Scientist: The target is 50S ribosomal protein L29 from Planctomycetota: MSIQNNHELAVTRKKLRLLEERVATLKGQSAADPHVRALTLRSLKSLVNQLREEIARYTAGMGARSTG

The starting nanobody, numbered sequentially along its chain, is: QVQLVESGGGLVQAGGSLRLSCAASGRTSNTFAVGWFRQAPGKEREIVGAIFLVGGPTYYADSVRGRVTISRDYAQNTVYLQMNSLKPEDTAVYYCAAIDIFNVLDITNPAGYAYWGQGTQVTVSS

Here is the predicted structure of the unmutated complex.
Amino acid sequence: MSIQNNHELAVTRKKLRLLEERVATLKGQSAADPHVRALTLRSLKSLVNQLREEIARYTAGMGARSTG
Amino acid sequence: QVQLVESGGGLVQAGGSLRLSCAASGRTSNTFAVGWFRQAPGKEREIVGAIFLVGGPTYYADSVRGRVTISRDYAQNTVYLQMNSLKPEDTAVYYCAAIDIFNVLDITNPAGYAYWGQGTQVTVSS
């Protein structure tokens, strides 16, 4: 889902921060099933990257609109 | 704020097949995975499998591997559990559950799932 306004940007940035904290927590904890943990980390990191790209696209458009 | 409703349970003969559905509604944008769990009489609730909603990989418990498939219909916001080659030991109440992206540590642990369906009975006769 793409970011359409500043409210959605703020929500997405908060979501990204919380996901980054979750990734760090998972990396620091042992897992009963390493395969499950690897799948979980891969999916979370993919989502983190997706949100980073959405934020970058929106803020690049913002910079172009507002003289930089 | 996520509501889940299972359907498709029933009585089936050993060797048979059954497809369970988990219809999701409400605010599902933060759902990380949908897990299928089952609980037989006198036993702890255990994972059957899960689908990760980002990217779509699936996980299956060893006890059902090769006999079940989890799939998703994005248009209907529904997750399916297809079960084949059913055995009497598969008899249980089956639940779908949703885990939030902010609470995920171990998708196999039912304690991490905030939203649960009501359950649907699957009975496999010999």

Colleague: Every structure and outcome here is a computed prediction, and none rests on a binding measurement.

Scientist: What does I101L+N103F+I107V do in the nanobody's CDR3?

Colleague: It is computed to be neutral, so the starting design remains the incumbent, our best so far. Leucine at 101 keeps isoleucine's contacts with target K15 and L47 but loses L19. Position 103 only grazes target R22 with either side chain, and the shorter valine at 107 loosens its hold on target V36.

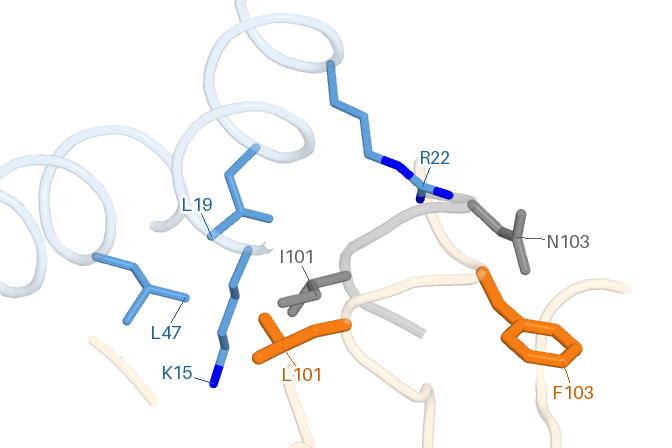
I101L and N103F near target K15, L19, R22 and L47, with old side chains gray, new ones orange and target residues blue. Throughout, dashed lines are the polar contacts of just the one model drawn; the text counts only contacts that most of the models share.

Scientist: How about S29R, in CDR1?

Colleague: The score is essentially level, and the incumbent stays. Serine skims target K15, and the longer arginine skims both K15 and M1. Neither makes a substantial contact, which may explain the indifference.

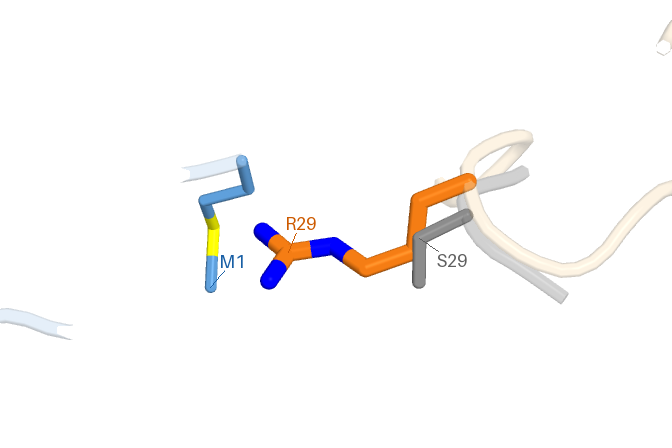
S29R beside target M1.

Scientist: And S29Y in CDR1 with T58S+Y59V in CDR2?

Colleague: That design is predicted to bind far more weakly and is dropped. It cannot be placed reliably on the target, so I can describe only the old contacts. Binder S29 and T58 are peripheral, whereas Y59 rests against target V36. Losing that ring is a plausible cause, but the three mutations aren't separated.

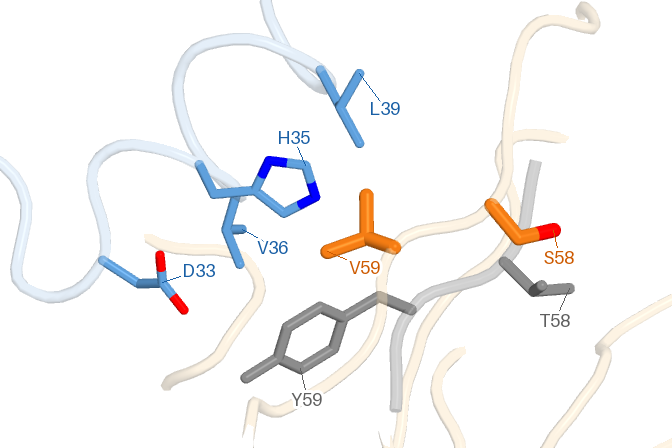
Y59V and T58S with target D33, H35, V36 and L39.

Scientist: What happens with V54S, also in CDR2?

Colleague: It is computed to be favorable and becomes the incumbent. Valine leans on target L47, while serine hydrogen-bonds to target S43, including its backbone. A small hydroxyl-bearing side chain seems to suit this polar spot on the helix. Binder P57 also gains contact with target R42, and binder Y59 with target L39, although CDR3 gives up some packing against target K15, T40 and L47.

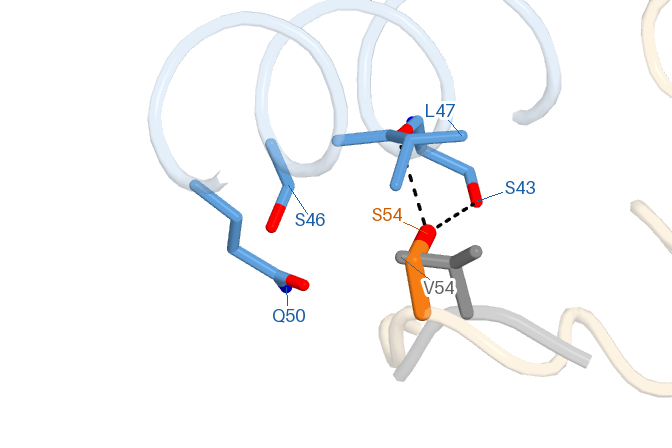
V54S among target S43, S46, L47 and Q50.

Scientist: Next is S54T+G55L+L105I, spanning CDR2 and CDR3.

Colleague: This one is inferior by the score, so we keep the incumbent. Threonine at 54 loses serine's hydrogen bonds to target S43. Leucine at 55 reaches target R42 and S46, but binder P57 lets go of R42, and isoleucine at 105 keeps target L26 while losing T25. The added packing may not repay the lost hydrogen bonds.

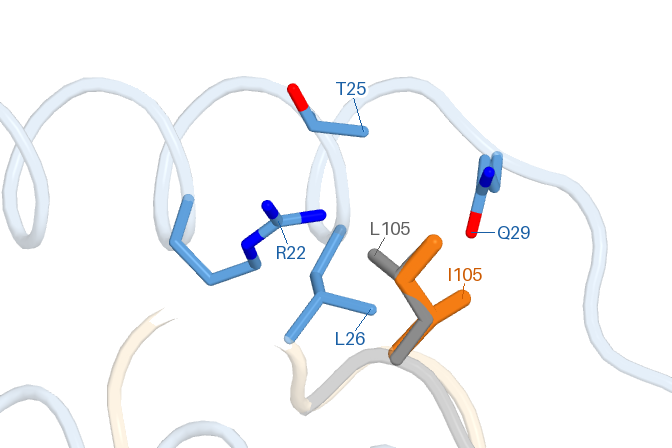
L105I near target R22, T25, L26 and Q29.

Scientist: What about G55N+I101V?

Colleague: Predicted binding is about unchanged, and neither mutation is kept. Where glycine hardly meets target S43, asparagine hydrogen-bonds to it and lies against S46 too. Valine at 101 retains target L19 but loses K15, and binder P57 comes away from target L39 and R42. Gains and losses may cancel.

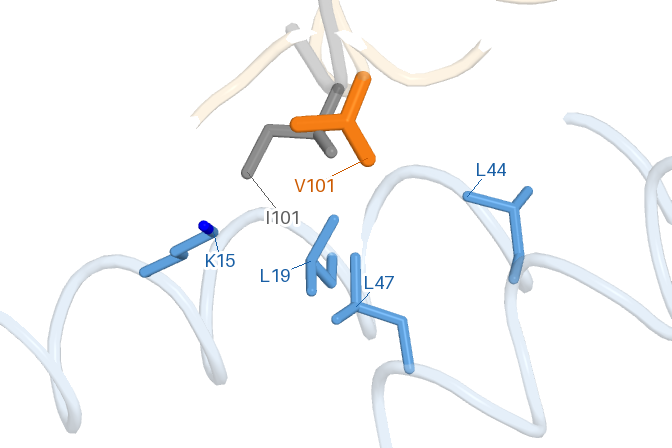
I101V with target K15, L19, L44 and L47.

Scientist: Does V34I in CDR1 plus D106N in CDR3 matter?

Colleague: The pair is computed to be neutral and is left behind. Binder position 34 has no lasting contact with the target as either residue. Position 106 just brushes target V36, with or without its negative charge.

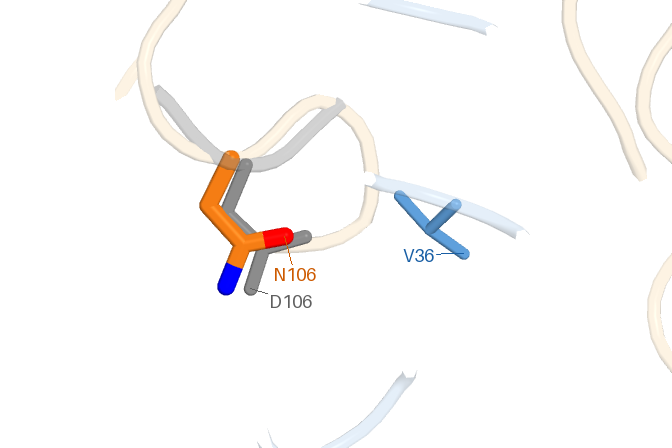
D106N beside target V36.

Scientist: Then F52Y+P57L in CDR2, with T108I in CDR3?

Colleague: The design is predicted to bind more tightly and takes over as incumbent. Tyrosine keeps phenylalanine's seat on target L39, T40 and S43 and adds a hydrogen bond to T40. Leucine at 57 still covers target L39 and R42, and isoleucine at 108 offers target V36 a more hydrophobic partner. The backbones of binder I101 and N103 gain hydrogen bonds to target R22, while binder S54 switches from target S43 to S46. The credit belongs to the set.

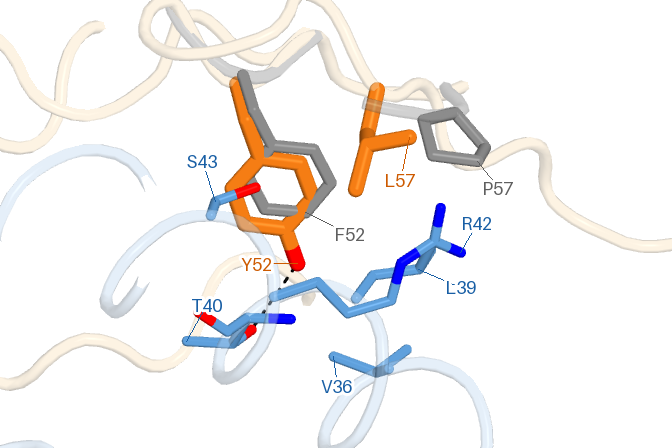
F52Y and P57L against target V36, L39, T40, R42 and S43.

Scientist: How does N30F+Y52K+V104S fare, with one mutation in each CDR?

Colleague: It is far inferior by the score and is discarded. No dependable bound arrangement emerges. In the incumbent, binder N30 hydrogen-bonds to target K15, which phenylalanine's side chain cannot do, and binder Y52 covers target L39, T40 and S43, a patch probably ill suited to lysine's charge. Binder V104 has only a faint contact with target R22 to lose.

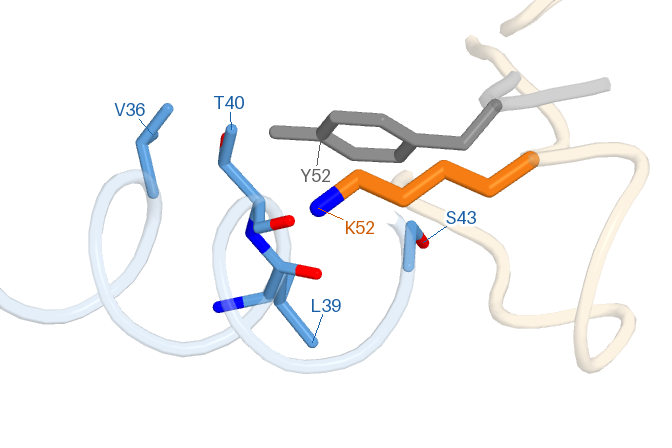
Y52K with target V36, L39, T40 and S43.

Scientist: And Y52G+S54N+Y59F, all within CDR2?

Colleague: That is computed to be strongly unfavorable, and the incumbent holds. Glycine at 52 gives up everything the tyrosine touches. Asparagine at 54 stays against target L47 without serine's hydrogen bond to S46, and phenylalanine at 59 retains target V36 but not H35 or L39. Two CDR3 backbone bonds to target R22 also go. The missing ring at 52 is my main suspect, though it isn't isolated here.

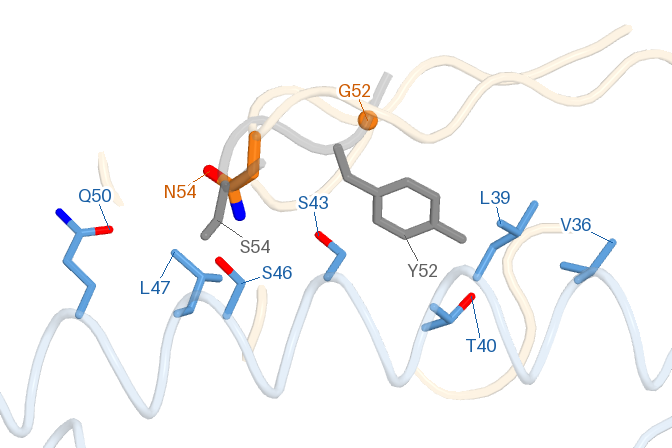
S54N and Y52G along target V36, L39, T40, S43, S46, L47 and Q50.

Scientist: What of N30Y+F32Q in CDR1, together with T58I?

Colleague: Much weaker binding is predicted, so none is carried forward. Tyrosine at 30 lies against target K15 without asparagine's hydrogen bond. Glutamine at 32 bonds to target S43 and keeps L44, but loses phenylalanine's packing with T40 and S43. Position 58 remains marginal, and the same two CDR3 bonds to target R22 disappear. A new hydrogen bond may be poor compensation for an aromatic face.

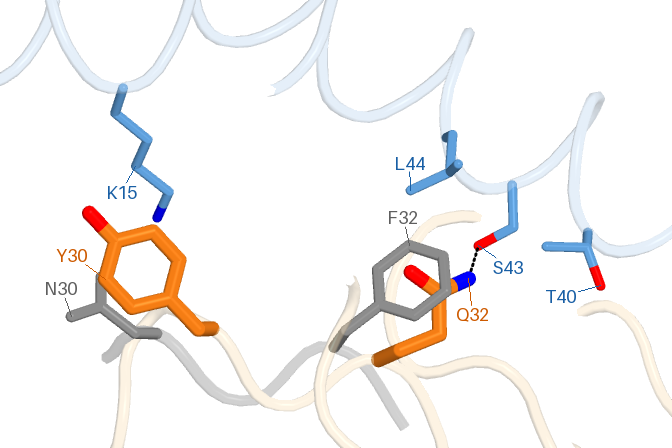
F32Q and N30Y near target K15, T40, S43 and L44.

Scientist: Two earlier mutations now come together as G55N+Y59F. What results?

Colleague: The pair is superior by the score and gives a new incumbent. Glycine at 55 only grazes target S46, whereas asparagine sits against S43 and hydrogen-bonds to it. Phenylalanine at 59 keeps tyrosine's contacts with target H35, V36 and L39, so the hydroxyl looks dispensable. Binder S54 trades its bond to target S46 for bonds to the S43 backbone and, through its own backbone, to Q50. Both mutations appeared in rejected designs, so their companions and background evidently matter.

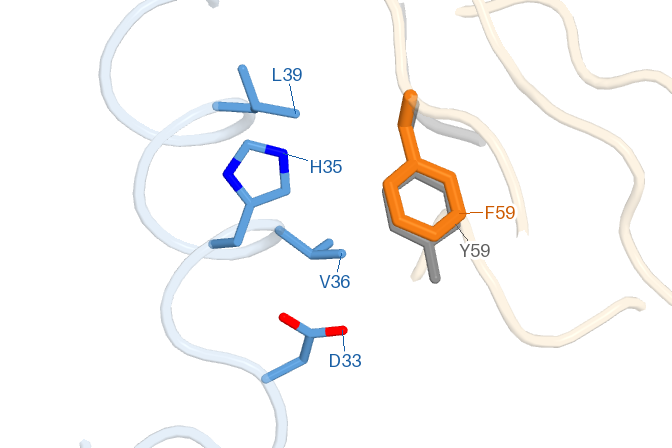
Y59F beside target D33, H35, V36 and L39.

Scientist: Back in CDR3, what does L105G+D106N+G112N give?

Colleague: Tighter binding is predicted, and all three join the incumbent. The contacts don't explain it. Glycine at 105 surrenders leucine's packing with target R22 and L44, asparagine at 106 only skims target D33 and V36, and position 112 stays clear of the target. Binder I101 also loses target L19, and binder F102 its backbone bond to target R22. Removing a negative charge near target D33 or freeing the loop might help, but that is conjecture.

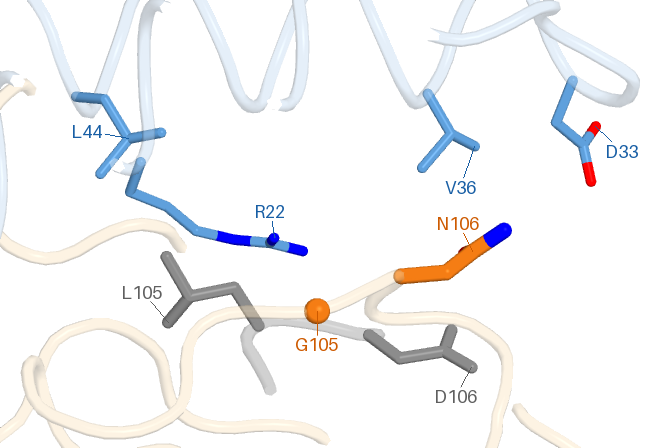
L105G and D106N with target R22, D33, V36 and L44.

Scientist: What is the outcome for Y52D+S54L+V104G?

Colleague: It is computed to be highly unfavorable, and the incumbent stands. The complex is too uncertain to read new contacts from. Aspartate replaces the ring covering target L39, T40 and S43 with a small charged group, and leucine at 54 has no hydroxyl for the S43 backbone. Glycine at 104 removes a side chain that by now nestles against target R22 and L44. Any of these could contribute.

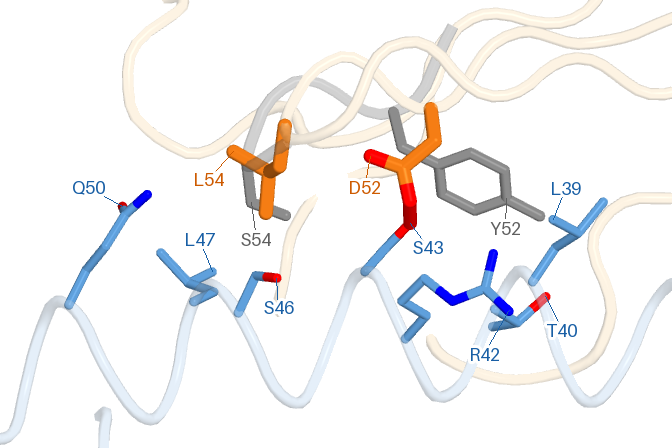
S54L and Y52D among target L39, T40, R42, S43, S46, L47 and Q50.

Scientist: And S54N+N106R?

Colleague: By the score it is greatly inferior, so it is set aside. Asparagine at 54 keeps target L47 and bonds to S46, but serine's bonds to S43 and Q50 are gone. Binder N55 loses its own bond to target S43, and binder F59 slips off target L39. Arginine at 106 merely grazes target A32. The larger residue at 54 may unsettle CDR2, although the arginine could share the blame.

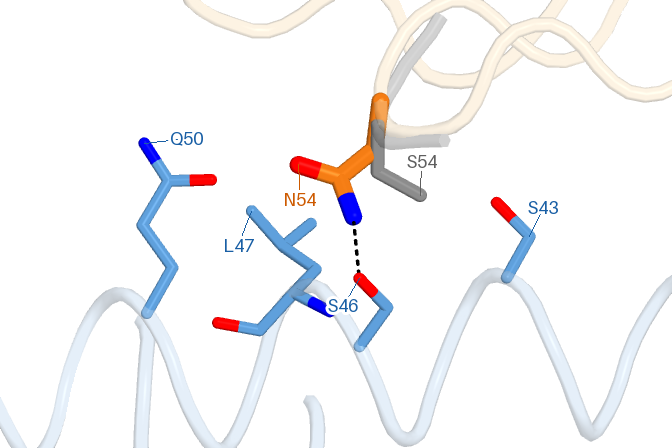
S54N near target S43, S46, L47 and Q50.

Scientist: How about F32G+N106D+I108E?

Colleague: This design is predicted to bind much more weakly and isn't kept. Glycine at 32 abandons the ring's contacts with target T40, S43 and L44, and aspartate at 106 loses its light touch on the target. Glutamate at 108 still meets target V36, but puts a negative charge near target D33, where isoleucine sits without one. Lost packing and repulsion are both plausible costs.

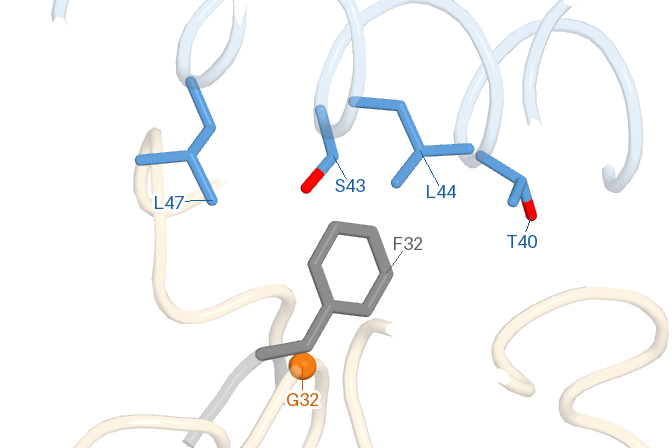
F32G with target T40, S43, L44 and L47.

Scientist: What does F102I+G105L do?

Colleague: It is computed to be unfavorable, leaving the incumbent in place. Isoleucine at 102 keeps phenylalanine's contact with target L18 and adds a backbone hydrogen bond to R22. Leucine at 105 reaches target T25 and L26, which glycine doesn't. The contact gains don't account for the result, though it echoes the round that introduced glycine at 105.

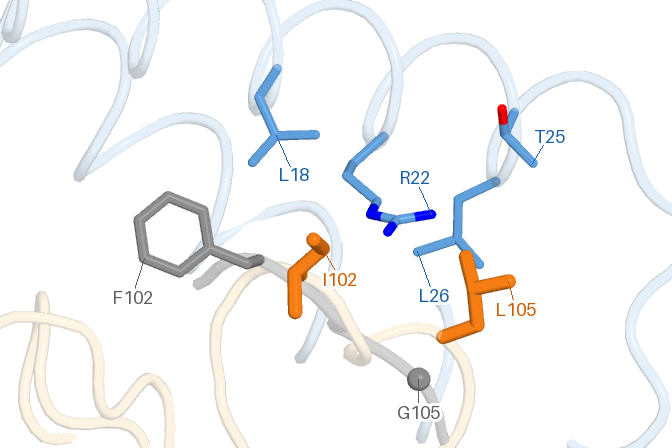
F102I and G105L against target L18, R22, T25 and L26.

Scientist: Y52F+N55G+L57P restores three starting residues. How does it compare?

Colleague: It is markedly inferior by the score and is rejected. The packing at 52 and 57 survives, but phenylalanine cannot make tyrosine's hydrogen bond to target T40. Glycine at 55 bonds to target S43 through its backbone, without asparagine's side-chain contact. These modest changes only partly explain so large a drop, but the three incumbent residues clearly matter as a group.

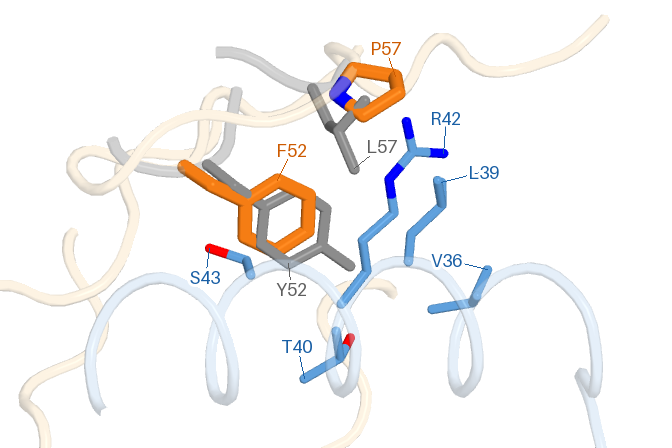
Y52F and L57P with target V36, L39, T40, R42 and S43.

Scientist: And Y52P by itself?

Colleague: Weaker binding is predicted, so tyrosine stays. Proline touches only target S43, losing L39, T40 and the hydrogen bond. Binder F59 also loses target L39, and binder I107 loses target V36. This single mutation shows that position 52 matters, probably through the ring's coverage, although proline also constrains the backbone.

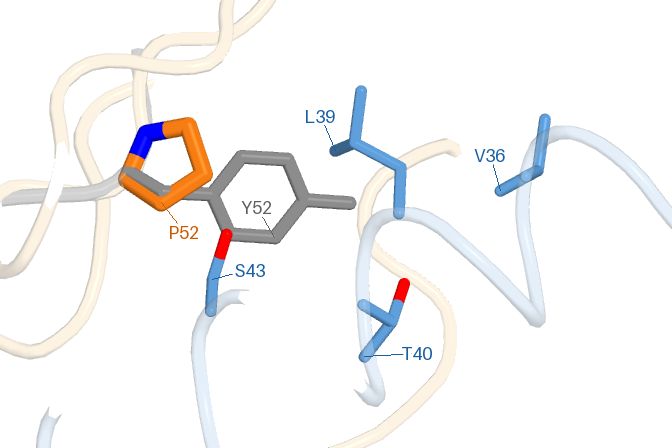
Y52P beside target V36, L39, T40 and S43.

Scientist: Which design comes out best overall?

Colleague: The one carrying F52Y+V54S+G55N+P57L+Y59F+L105G+D106N+T108I+G112N. It is predicted to bind far more tightly than the start, with a confidently modelled interface.

Its sequence is: QVQLVESGGGLVQAGGSLRLSCAASGRTSNTFAVGWFRQAPGKEREIVGAIYLSNGLTFYADSVRGRVTISRDYAQNTVYLQMNSLKPEDTAVYYCAAIDIFNVGNIINPANYAYWGQGTQVTVSS

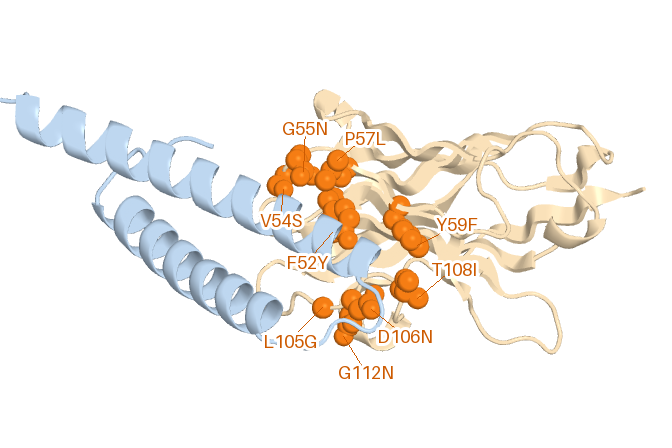
The final complex, with the target pale blue, the binder pale orange and side chains that differ from the start as orange spheres.

Scientist: So what does this target want from a binder?

Colleague: The predictions favor aromatic rings along the helical face from target H35 to L44: binder F32 over target T40, S43 and L44, binder Y52 over target L39, T40 and S43 with a hydrogen bond to T40, and binder F59 over target H35, V36 and L39. They favor small polar residues, binder S54 and N55, around target S43. Aliphatic side chains complete the patch, with binder L57 at target L39 and R42, and binder I107 and I108 at target V36.

On the other helix, binder N30 hydrogen-bonds to target K15, while binder I101, F102 and V104 offer hydrophobic surfaces to target K15, L18 and R22 respectively. Glycine serves at binder position 105, so more contact isn't automatically better.

The predictions argue against removing the rings at binder positions 32, 52 and 59, putting a charge at 52, enlarging serine 54, or placing an acidic residue beside target D33. Most of those warnings come from combined mutations, so the evidence is most direct for tyrosine at 52 and serine at 54.